Changing a nanobody's grip on a bacterial sulfur carrier, one variant at a time

The target is the sulfur carrier subunit of molybdopterin synthase from a Chloroflexota bacterium, and the chain shown may be one domain of it. This small protein carries the sulfur used in making the molybdenum cofactor. The binder is a nanobody, a single antibody domain that usually grips its target through three loops, CDR1, CDR2 and CDR3. Residues are numbered sequentially along each chain as shown.

Target sequence: MSTKIKIPTPLRRHTNGLSTIEIAANENVRDTLCTLTAQYPTIGERLFDSRGQVKSHINIFLNNEDIRFLNGLETNVQDGDTVALLPALAGG

Starting binder sequence: DVQLQASGGGSVQAGGSLRLSCVASQNLSPYSNRGWYRQVPGSQRERVALIFGESKTYAGSVEGRFTISRDNAKNSIYLQMNNLKPEDSAVYYCRAVTTREYWGQGTQVTVSS

The site on the target combines a helical stretch, including Arg30, Asp31, Cys34, Thr35 and Ala38, with nearby loops that contribute Glu27, Phe48, Ser50, Arg51, Gly52 and Glu74. It therefore offers charges of both signs beside a greasy patch around Phe48. In the starting design, binder Tyr31 and Asn33 (CDR1) meet the helical side, Phe52 and Glu54 (CDR2) cover the Phe48 to Gly52 region, and Arg95 (CDR3) forms salt bridges with target Glu27 and Asp31. From the framework, binder Arg47 pairs with target Glu74.

Both the structures and the outcomes below come from a prediction model, not from experiment, and real binding may differ. Each variant is compared with the working design, meaning the best one so far.

What does p.Glu101Thr do, near the end of CDR3?

Result: the variant is a better predicted binder and becomes the working design. Glu101 had no lasting contact with the target, and Thr101 only grazes target Asn26. Elsewhere, binder Tyr31 gains contact with target Glu45, while binder Arg47 loses its salt bridge with target Glu74. Removing a negative charge close to the target's acidic Glu27 may help, though the contacts alone do not settle it.

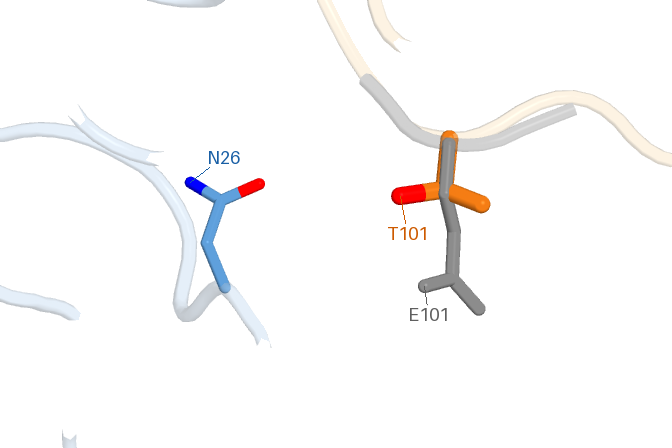
Close-up of p.Glu101Thr, with the old side chain in gray, the new one in orange and target Asn26 in blue. Throughout, dashed lines are the polar contacts of just the one model drawn; the text follows the consensus of the predictions, so the two can differ.

Can CDR3 do without its charge at position 95, as in p.Arg95Leu?

Result: this variant scores far below the working design, which stays as it was. Arg95 forms salt bridges with target Glu27 and Asp31. Leucine has no charge to offer either acid, which probably accounts for much of the drop. The model does not settle on a reliable placement for Leu95, so no new contacts can be read.

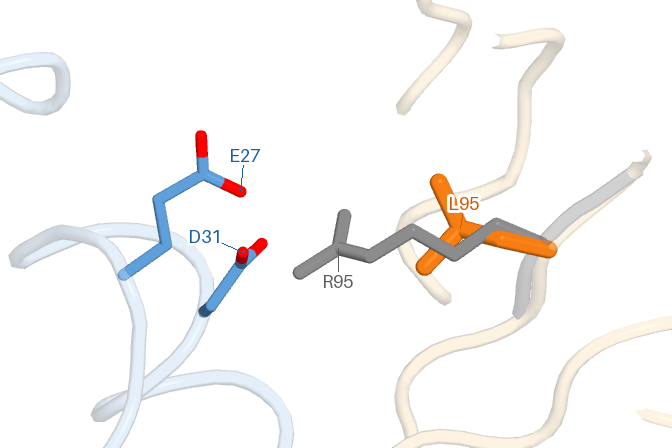
Close-up of p.Arg95Leu, the variant laid onto the earlier design's pose, with target Glu27 and Asp31.

Position 53 in CDR2 is a bare glycine. What if it gains a large aromatic side chain, through p.Gly53Tyr?

Result: a poorer predicted binder, so the replacement is not kept. Tyr53 does find a surface, lying against target Ser50, Arg51 and Gly52, where Gly53 had no lasting contact. Yet the neighbouring binder Glu54 loses its contact with target Arg51. The bulky ring may crowd that neighbour.

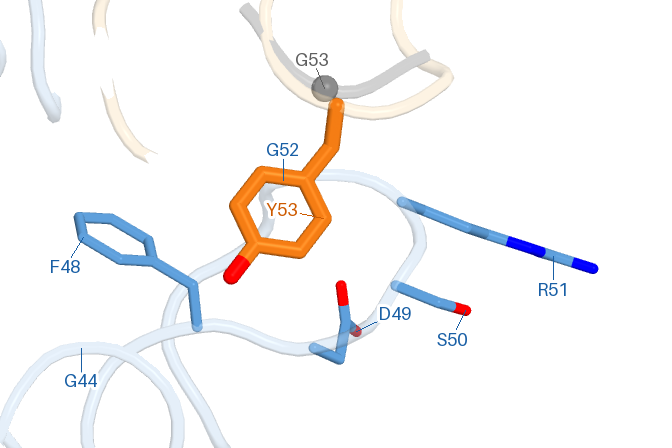
Close-up of p.Gly53Tyr, with target residues Gly44, Phe48, Asp49, Ser50, Arg51 and Gly52.

How does the binder respond to p.Asn33Asp in CDR1 together with p.Thr98Gly in CDR3?

Result: the pair scores below the working design and is set aside. Asn33 rested on target Arg30 and hydrogen-bonded to target Asp31; Asp33 keeps the Arg30 contact but puts a second negative charge near Asp31. That repulsion may contribute. Gly98 keeps the backbone hydrogen bond to target Thr35 that Thr98 made. Binder Arg47 regains its salt bridge with target Glu74, though it now sits near the like-charged Arg30. The two replacements were not tested apart.

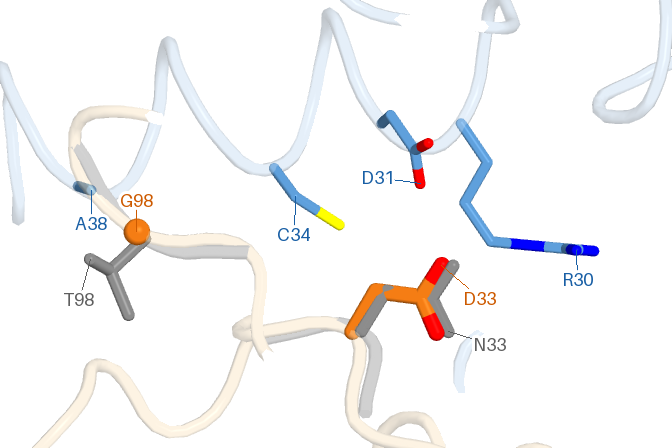
Close-up of p.Asn33Asp and p.Thr98Gly, with target residues Arg30, Asp31, Cys34 and Ala38.

What if four positions change at once: p.Pro30Ile and p.Asn33Pro in CDR1, p.Thr98Gly and p.Thr99Ile in CDR3?

Result: the variant scores about level with the working design, which is retained. Position 30 has no lasting contact with the target before or after. Pro33 gives up the hydrogen bond to target Asp31 but touches Arg30 and Cys34. Gly98 again keeps the backbone bond to target Thr35, and Ile99 rests on target Ala38 and Gln39, where Thr99 had only brushed Thr35 and Ala38. Against this, binder Tyr31 loses target Thr37. Gains and losses may roughly cancel.

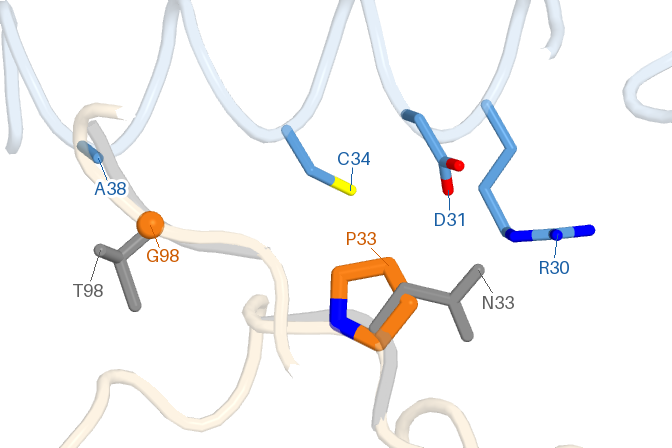
Close-up of p.Asn33Pro and p.Thr98Gly, with target residues Arg30, Asp31, Cys34 and Ala38.

Does trimming a single CDR1 side chain matter, in p.Ser32Gly?

Result: by the model's reckoning it matters a great deal, as this is a far poorer predicted binder. The working design is unchanged. Ser32 made only a light touch on target Cys34, too little to explain so large a fall, and the position of Gly32 is not reliably predicted. The contacts leave the cause open.

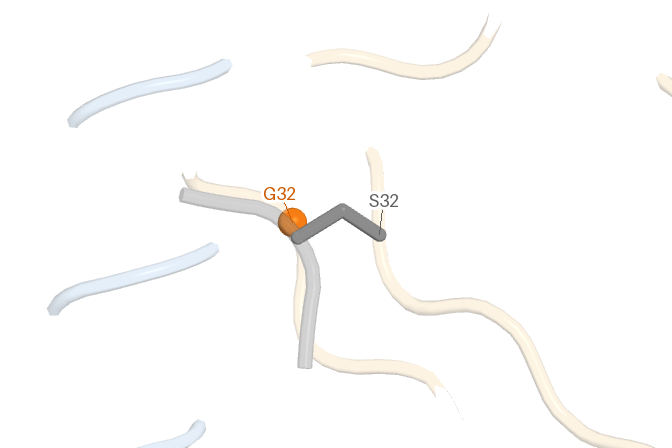
Close-up of p.Ser32Gly, where no target residue is close enough to be drawn.

What do two shorter side chains do, p.Asn33Ser in CDR1 and p.Glu54Asp in CDR2?

Result: the pair is a better predicted binder and is carried forward. Ser33 only lightly meets target Arg30, Asp31 and Cys34, less than Asn33 did. Asp54 moves from target Arg51 to Ser50, which it touches and also holds through a backbone-to-backbone hydrogen bond. Around them, binder Leu50 comes to rest on target Arg30, and binder Arg47 again pairs with target Glu74. These new contacts may explain the gain, but it cannot be assigned to either replacement.

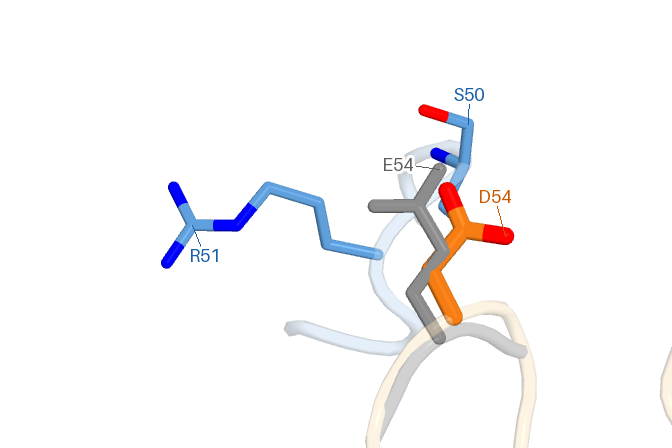
Close-up of p.Glu54Asp, with target Ser50 and Arg51.

Position 53 is still glycine. What does a mid-sized greasy side chain do there, in p.Gly53Leu?

Result: it scores above the working design and takes its place. Gly53 only skimmed target Ser50, Arg51 and Gly52, whereas Leu53 lies against target Phe48 and Gly52. A greasy side chain meeting the greasy Phe48 is a likely reason for the gain.

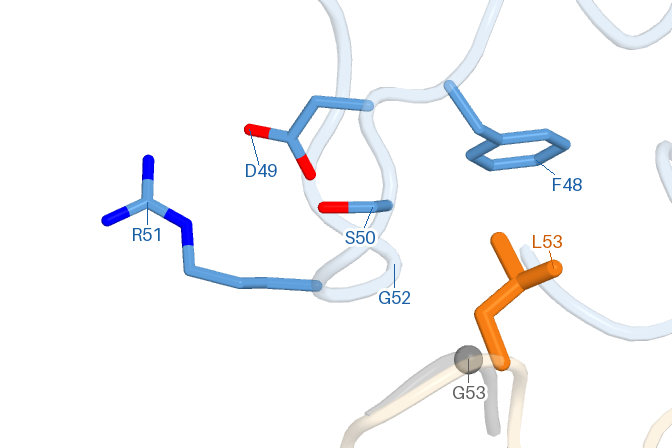
Close-up of p.Gly53Leu, with target residues Phe48, Asp49, Ser50, Arg51 and Gly52.

What happens when p.Asp54Glu and p.Ser55Tyr in CDR2 join p.Thr98Ala and p.Thr99Leu in CDR3?

Result: together they make a better predicted binder, and all four are carried forward. Glu54 keeps both the contact and the backbone hydrogen bond that Asp54 had with target Ser50. Tyr55 covers target Arg30, where Ser55 merely touched Arg51. Ala98 retains the backbone bond to target Thr35, and Leu99 settles on target Ala38 and Gln39. Binder Ser33 trades a hydrogen bond to target Asp31 for contact with Arg30, and Leu53 loses Phe48. The larger side chains at 55 and 99 may cover more of the target, but no single replacement earns the credit.

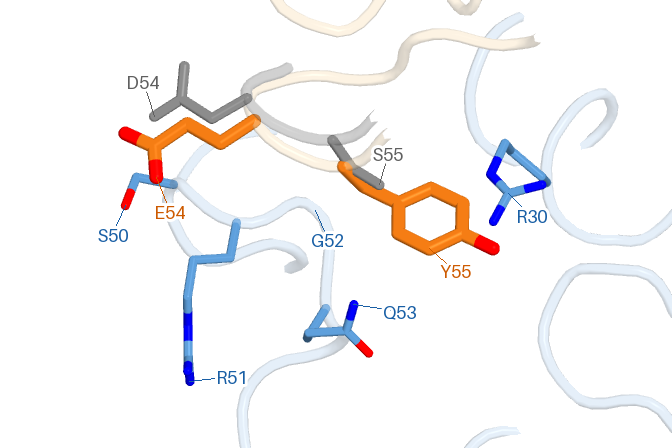
Close-up of p.Asp54Glu and p.Ser55Tyr, with target residues Arg30, Ser50, Arg51, Gly52 and Gln53.

Can the centre of the interface be reshaped with p.Phe52Trp in CDR2 and p.Val97Asn in CDR3?

Result: the model places this variant far below the working design, which stays. Trp52 keeps all of Phe52's partners, target Arg30, Cys34, Phe48 and Gly52, and adds Leu73. Asn97 gains hydrogen bonds to target Asn26 and Thr35 and still touches Asp31, but loses Cys34. Binder Ser33 swaps its Arg30 contact for a hydrogen bond to target Asp31. On paper the interface looks well supplied, so the contacts do not explain the size of the drop.

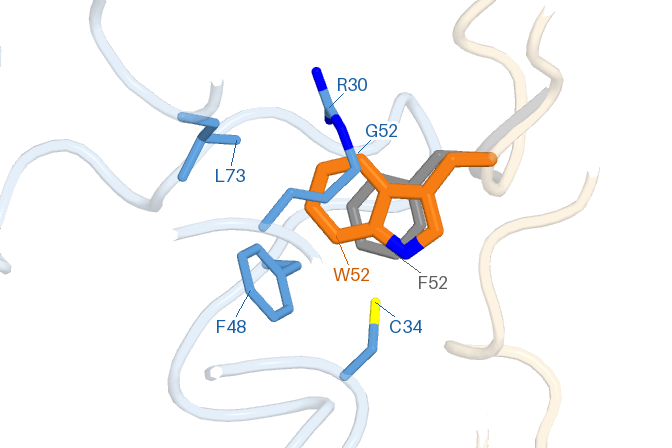
Close-up of p.Phe52Trp, with target residues Arg30, Cys34, Phe48, Gly52 and Leu73.

Is the serine at the edge of CDR1 needed, or will p.Ser29Gly do?

Result: there is no real change in the prediction, and the working design is kept. Ser29 only brushed target Thr37, and Gly29 does not hold even that. Binder Tyr31 loses target Glu45 and binder Ser33 loses Arg30, with little apparent cost. Such a small side chain at the rim probably contributes little.

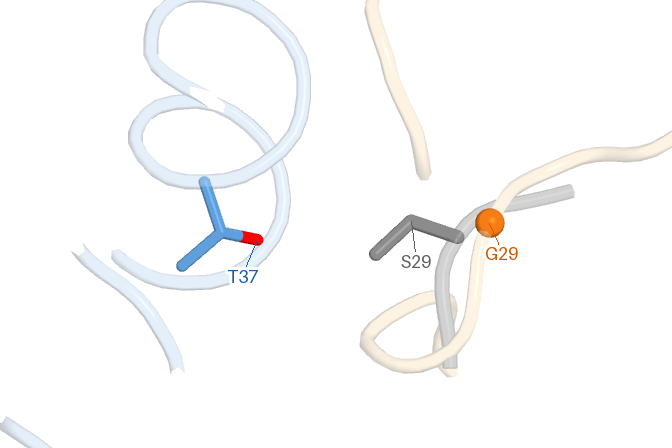
Close-up of p.Ser29Gly, with target Thr37.

What follows from p.Leu53Ser in CDR2 combined with p.Arg95Lys in CDR3?

Result: a poorer predicted binder, and neither replacement is adopted. Lys95 keeps the salt bridges to target Glu27 and Asp31. Leu53 had rested on target Gly52; Ser53 instead hydrogen-bonds to the backbone of target Ser50, while binder Glu54 loses both its contact and its backbone bond there. Since the charge at 95 is preserved, losing the greasy side chain at 53 is the likelier cause, though the pair was not separated.

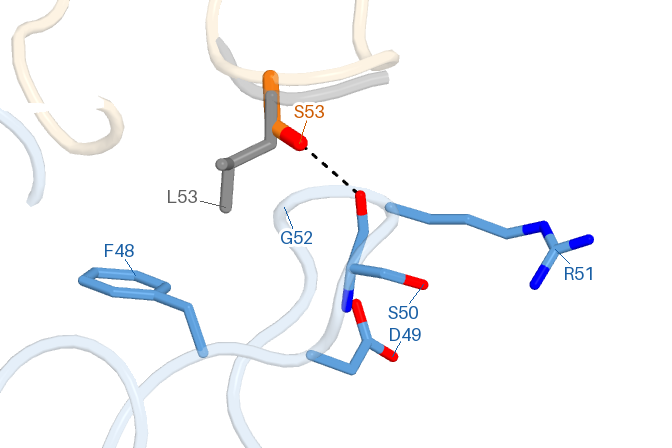
Close-up of p.Leu53Ser, with target residues Phe48, Asp49, Ser50, Arg51 and Gly52.

Does CDR2 need an acid at position 54, or is p.Glu54Ala enough?

Result: the two designs score about the same, so the working design remains. Ala54 keeps the backbone-to-backbone hydrogen bond with target Ser50 and touches target Arg51 in place of Ser50. Because that bond does not depend on the side chain, the acid may be dispensable.

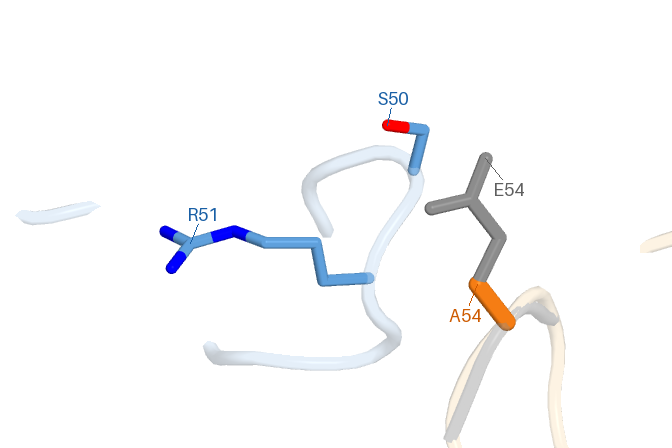
Close-up of p.Glu54Ala, with target Ser50 and Arg51.

How far can the interface be altered at once, with p.Ser33Trp, p.Leu50Asp, p.Val97Arg and p.Leu99Ile?

Result: this is a far poorer predicted binder, and nothing is carried over. Trp33 still lies on target Arg30, but Asp50 gives up Leu50's contact with that residue. Arg97 hydrogen-bonds to target Asn26 and Thr35 and keeps Asp31, yet loses Cys34. Ile99 holds only Gln39, without Ala38. Binder Phe52 also leaves target Arg30, and binder Arg47 loses its salt bridge with Glu74. The combined losses fit the drop, but no one replacement can be blamed.

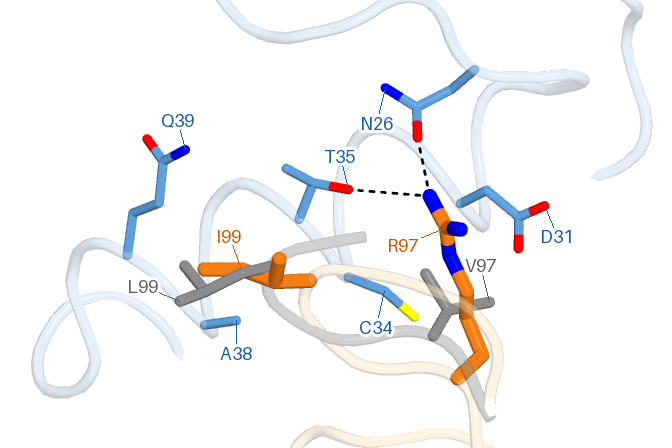
Close-up of p.Val97Arg and p.Leu99Ile, with target residues Asn26, Asp31, Cys34, Thr35, Ala38 and Gln39.

What does the hydroxyl of Tyr55 add in CDR2, if p.Tyr55Phe removes it?

Result: apparently very little, since the variant scores level with the working design, which is kept. Both Tyr55 and Phe55 rest on target Arg30. The aromatic ring seems to be the useful part.

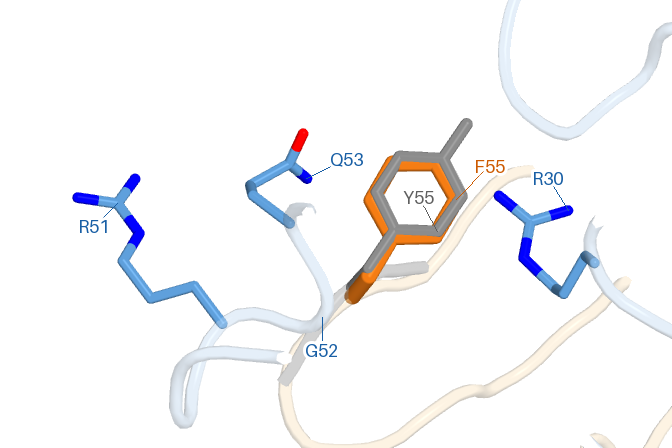
Close-up of p.Tyr55Phe, with target residues Arg30, Arg51, Gly52 and Gln53.

Can a branched aliphatic side chain serve at both central positions, through p.Phe52Ile and p.Val97Ile?

Result: the pair scores far below the working design and is dropped. Phe52 reached target Arg30, Cys34, Phe48 and Gly52; Ile52 keeps only Phe48. Ile97 holds target Asp31 and Cys34 and adds Thr35. Binder Glu54 also loses its backbone bond to target Ser50. The smaller side chain at 52 is a plausible cause, though position 97 changed as well.

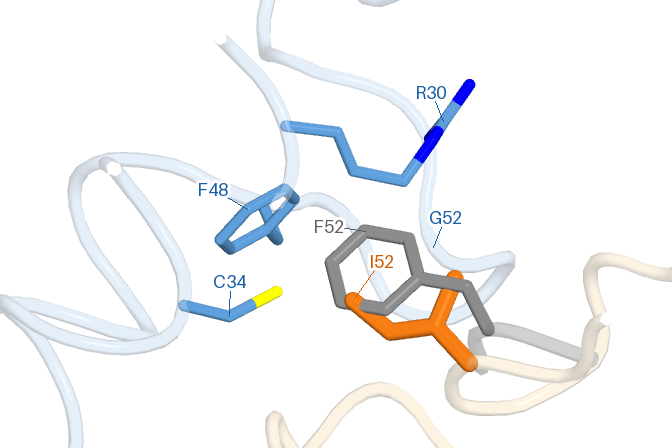
Close-up of p.Phe52Ile, with target residues Arg30, Cys34, Phe48 and Gly52.

Does the small side chain at position 98 in CDR3 matter, given p.Ala98Gly?

Result: the prediction hardly moves, and the working design stands. Gly98 makes the same backbone hydrogen bond to target Thr35 as Ala98. Binder Leu50 loses its contact with target Arg30, without a visible penalty. The backbone seems to do the work here.

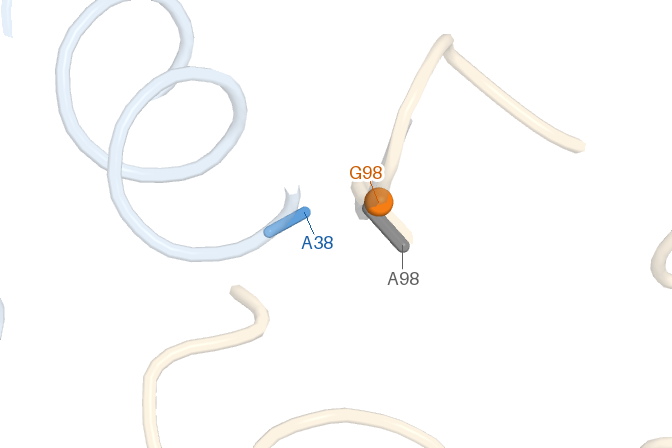
Close-up of p.Ala98Gly, with target Ala38.

And if position 54 in CDR2 turns greasy, with p.Glu54Leu?

Result: once more the score is about the same, and the replacement is not taken up. Leu54 keeps both the contact with target Ser50 and the backbone-to-backbone hydrogen bond to it. An acid, a small side chain and a greasy one are all tolerated in the model, probably because the backbone supplies the main link.

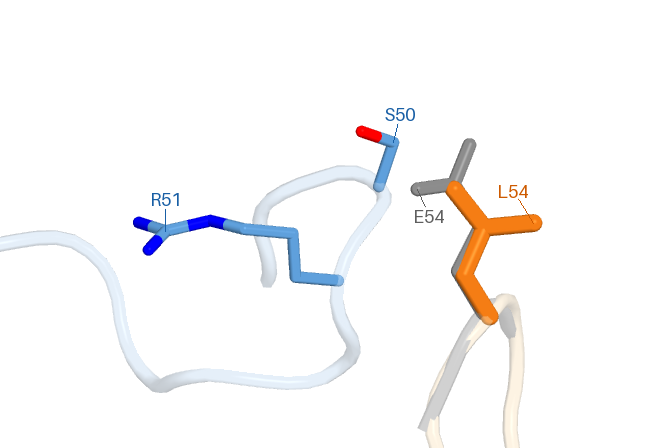
Close-up of p.Glu54Leu, with target Ser50 and Arg51.

What if CDR1 and CDR2 change together, with p.Tyr31Phe, p.Ser32Asp, p.Ser33Leu and p.Leu50Tyr?

Result: a far poorer predicted binder, so the working design is left alone. Phe31 keeps Tyr31's contacts with target Thr37, Gly44, Glu45 and Phe48 but loses the hydrogen bond to the backbone of Glu45. Asp32 shifts a light touch from target Cys34 to Ala38. Leu33 reaches Arg30 and Cys34, and Tyr50 hydrogen-bonds to target Arg30 and Glu74. Binder Phe52, however, loses Arg30. The missing hydroxyl at 31 may play a part, but four replacements together hide the cause.

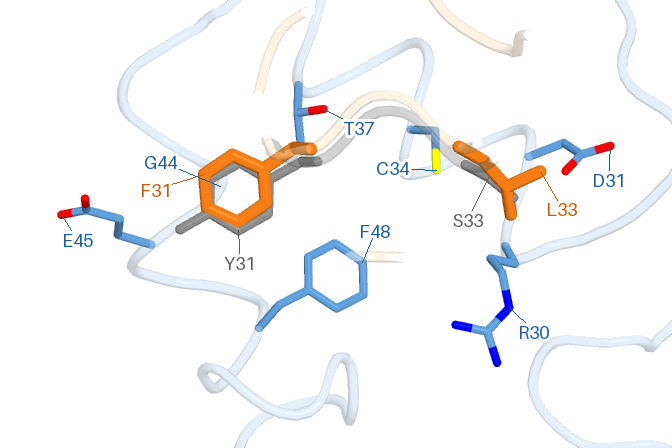
Close-up of p.Tyr31Phe and p.Ser33Leu, with target residues Arg30, Asp31, Cys34, Thr37, Gly44, Glu45 and Phe48.

The best design overall is thus the one that came out of the p.Asp54Glu, p.Ser55Tyr, p.Thr98Ala and p.Thr99Leu variant. Relative to the start it carries p.Asn33Ser, p.Gly53Leu, p.Ser55Tyr, p.Thr98Ala, p.Thr99Leu and p.Glu101Thr, with position 54 back to glutamate. It is a far better predicted binder than the starting design.

Best design sequence: DVQLQASGGGSVQAGGSLRLSCVASQNLSPYSSRGWYRQVPGSQRERVALIFLEYKTYAGSVEGRFTISRDNAKNSIYLQMNNLKPEDSAVYYCRAVALRTYWGQGTQVTVSS

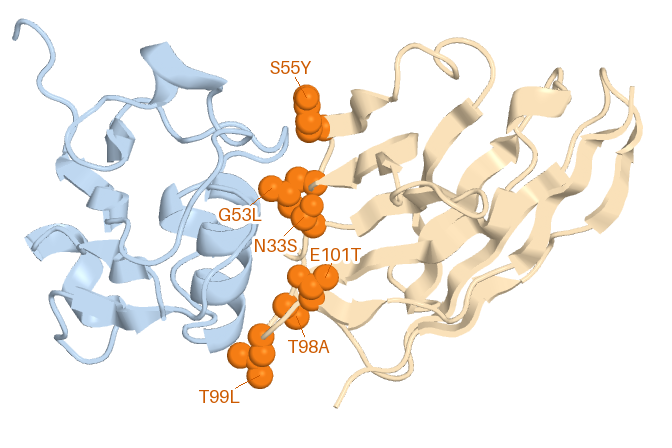
The whole final complex, target in pale blue and binder in pale orange, with the side chains that differ from the start shown as orange spheres.

What does this target want from a binder? The predictions favor a positive charge at binder position 95, facing target Glu27 and Asp31. Arginine is the safest choice: leucine alone is far poorer, while lysine keeps the salt bridges but was seen only in a poorer pair. They also favor phenylalanine at 52 and valine at 97, over the greasy and helical parts of the site. Every change there came out far poorer, but always in company, so the two positions share the doubt.

At 53, a mid-sized greasy side chain such as leucine suits the surface near target Phe48 and Gly52; glycine and tyrosine do less well, and serine came out poorer alongside another change. At 55, an aromatic ring over target Arg30 is favored, with or without its hydroxyl. Leucine at 99 fits against target Ala38 and Gln39, though its benefit was never isolated. Positions 54 and 98 work largely through their backbones, so their side chains have some freedom, and position 29 appears tolerant too.

In CDR1, serine at 32 is best left alone, even though its contacts do not show why. Serine at 33 belongs to the best design, whereas aspartate, tryptophan and leucine there appeared only in poorer combinations. Tyrosine at 31 and leucine at 50 are also sensible to keep, on weaker evidence. What the predictions advise against is losing the positive charge at 95, adding negative charge near target Asp31, and placing a bulky ring at 53.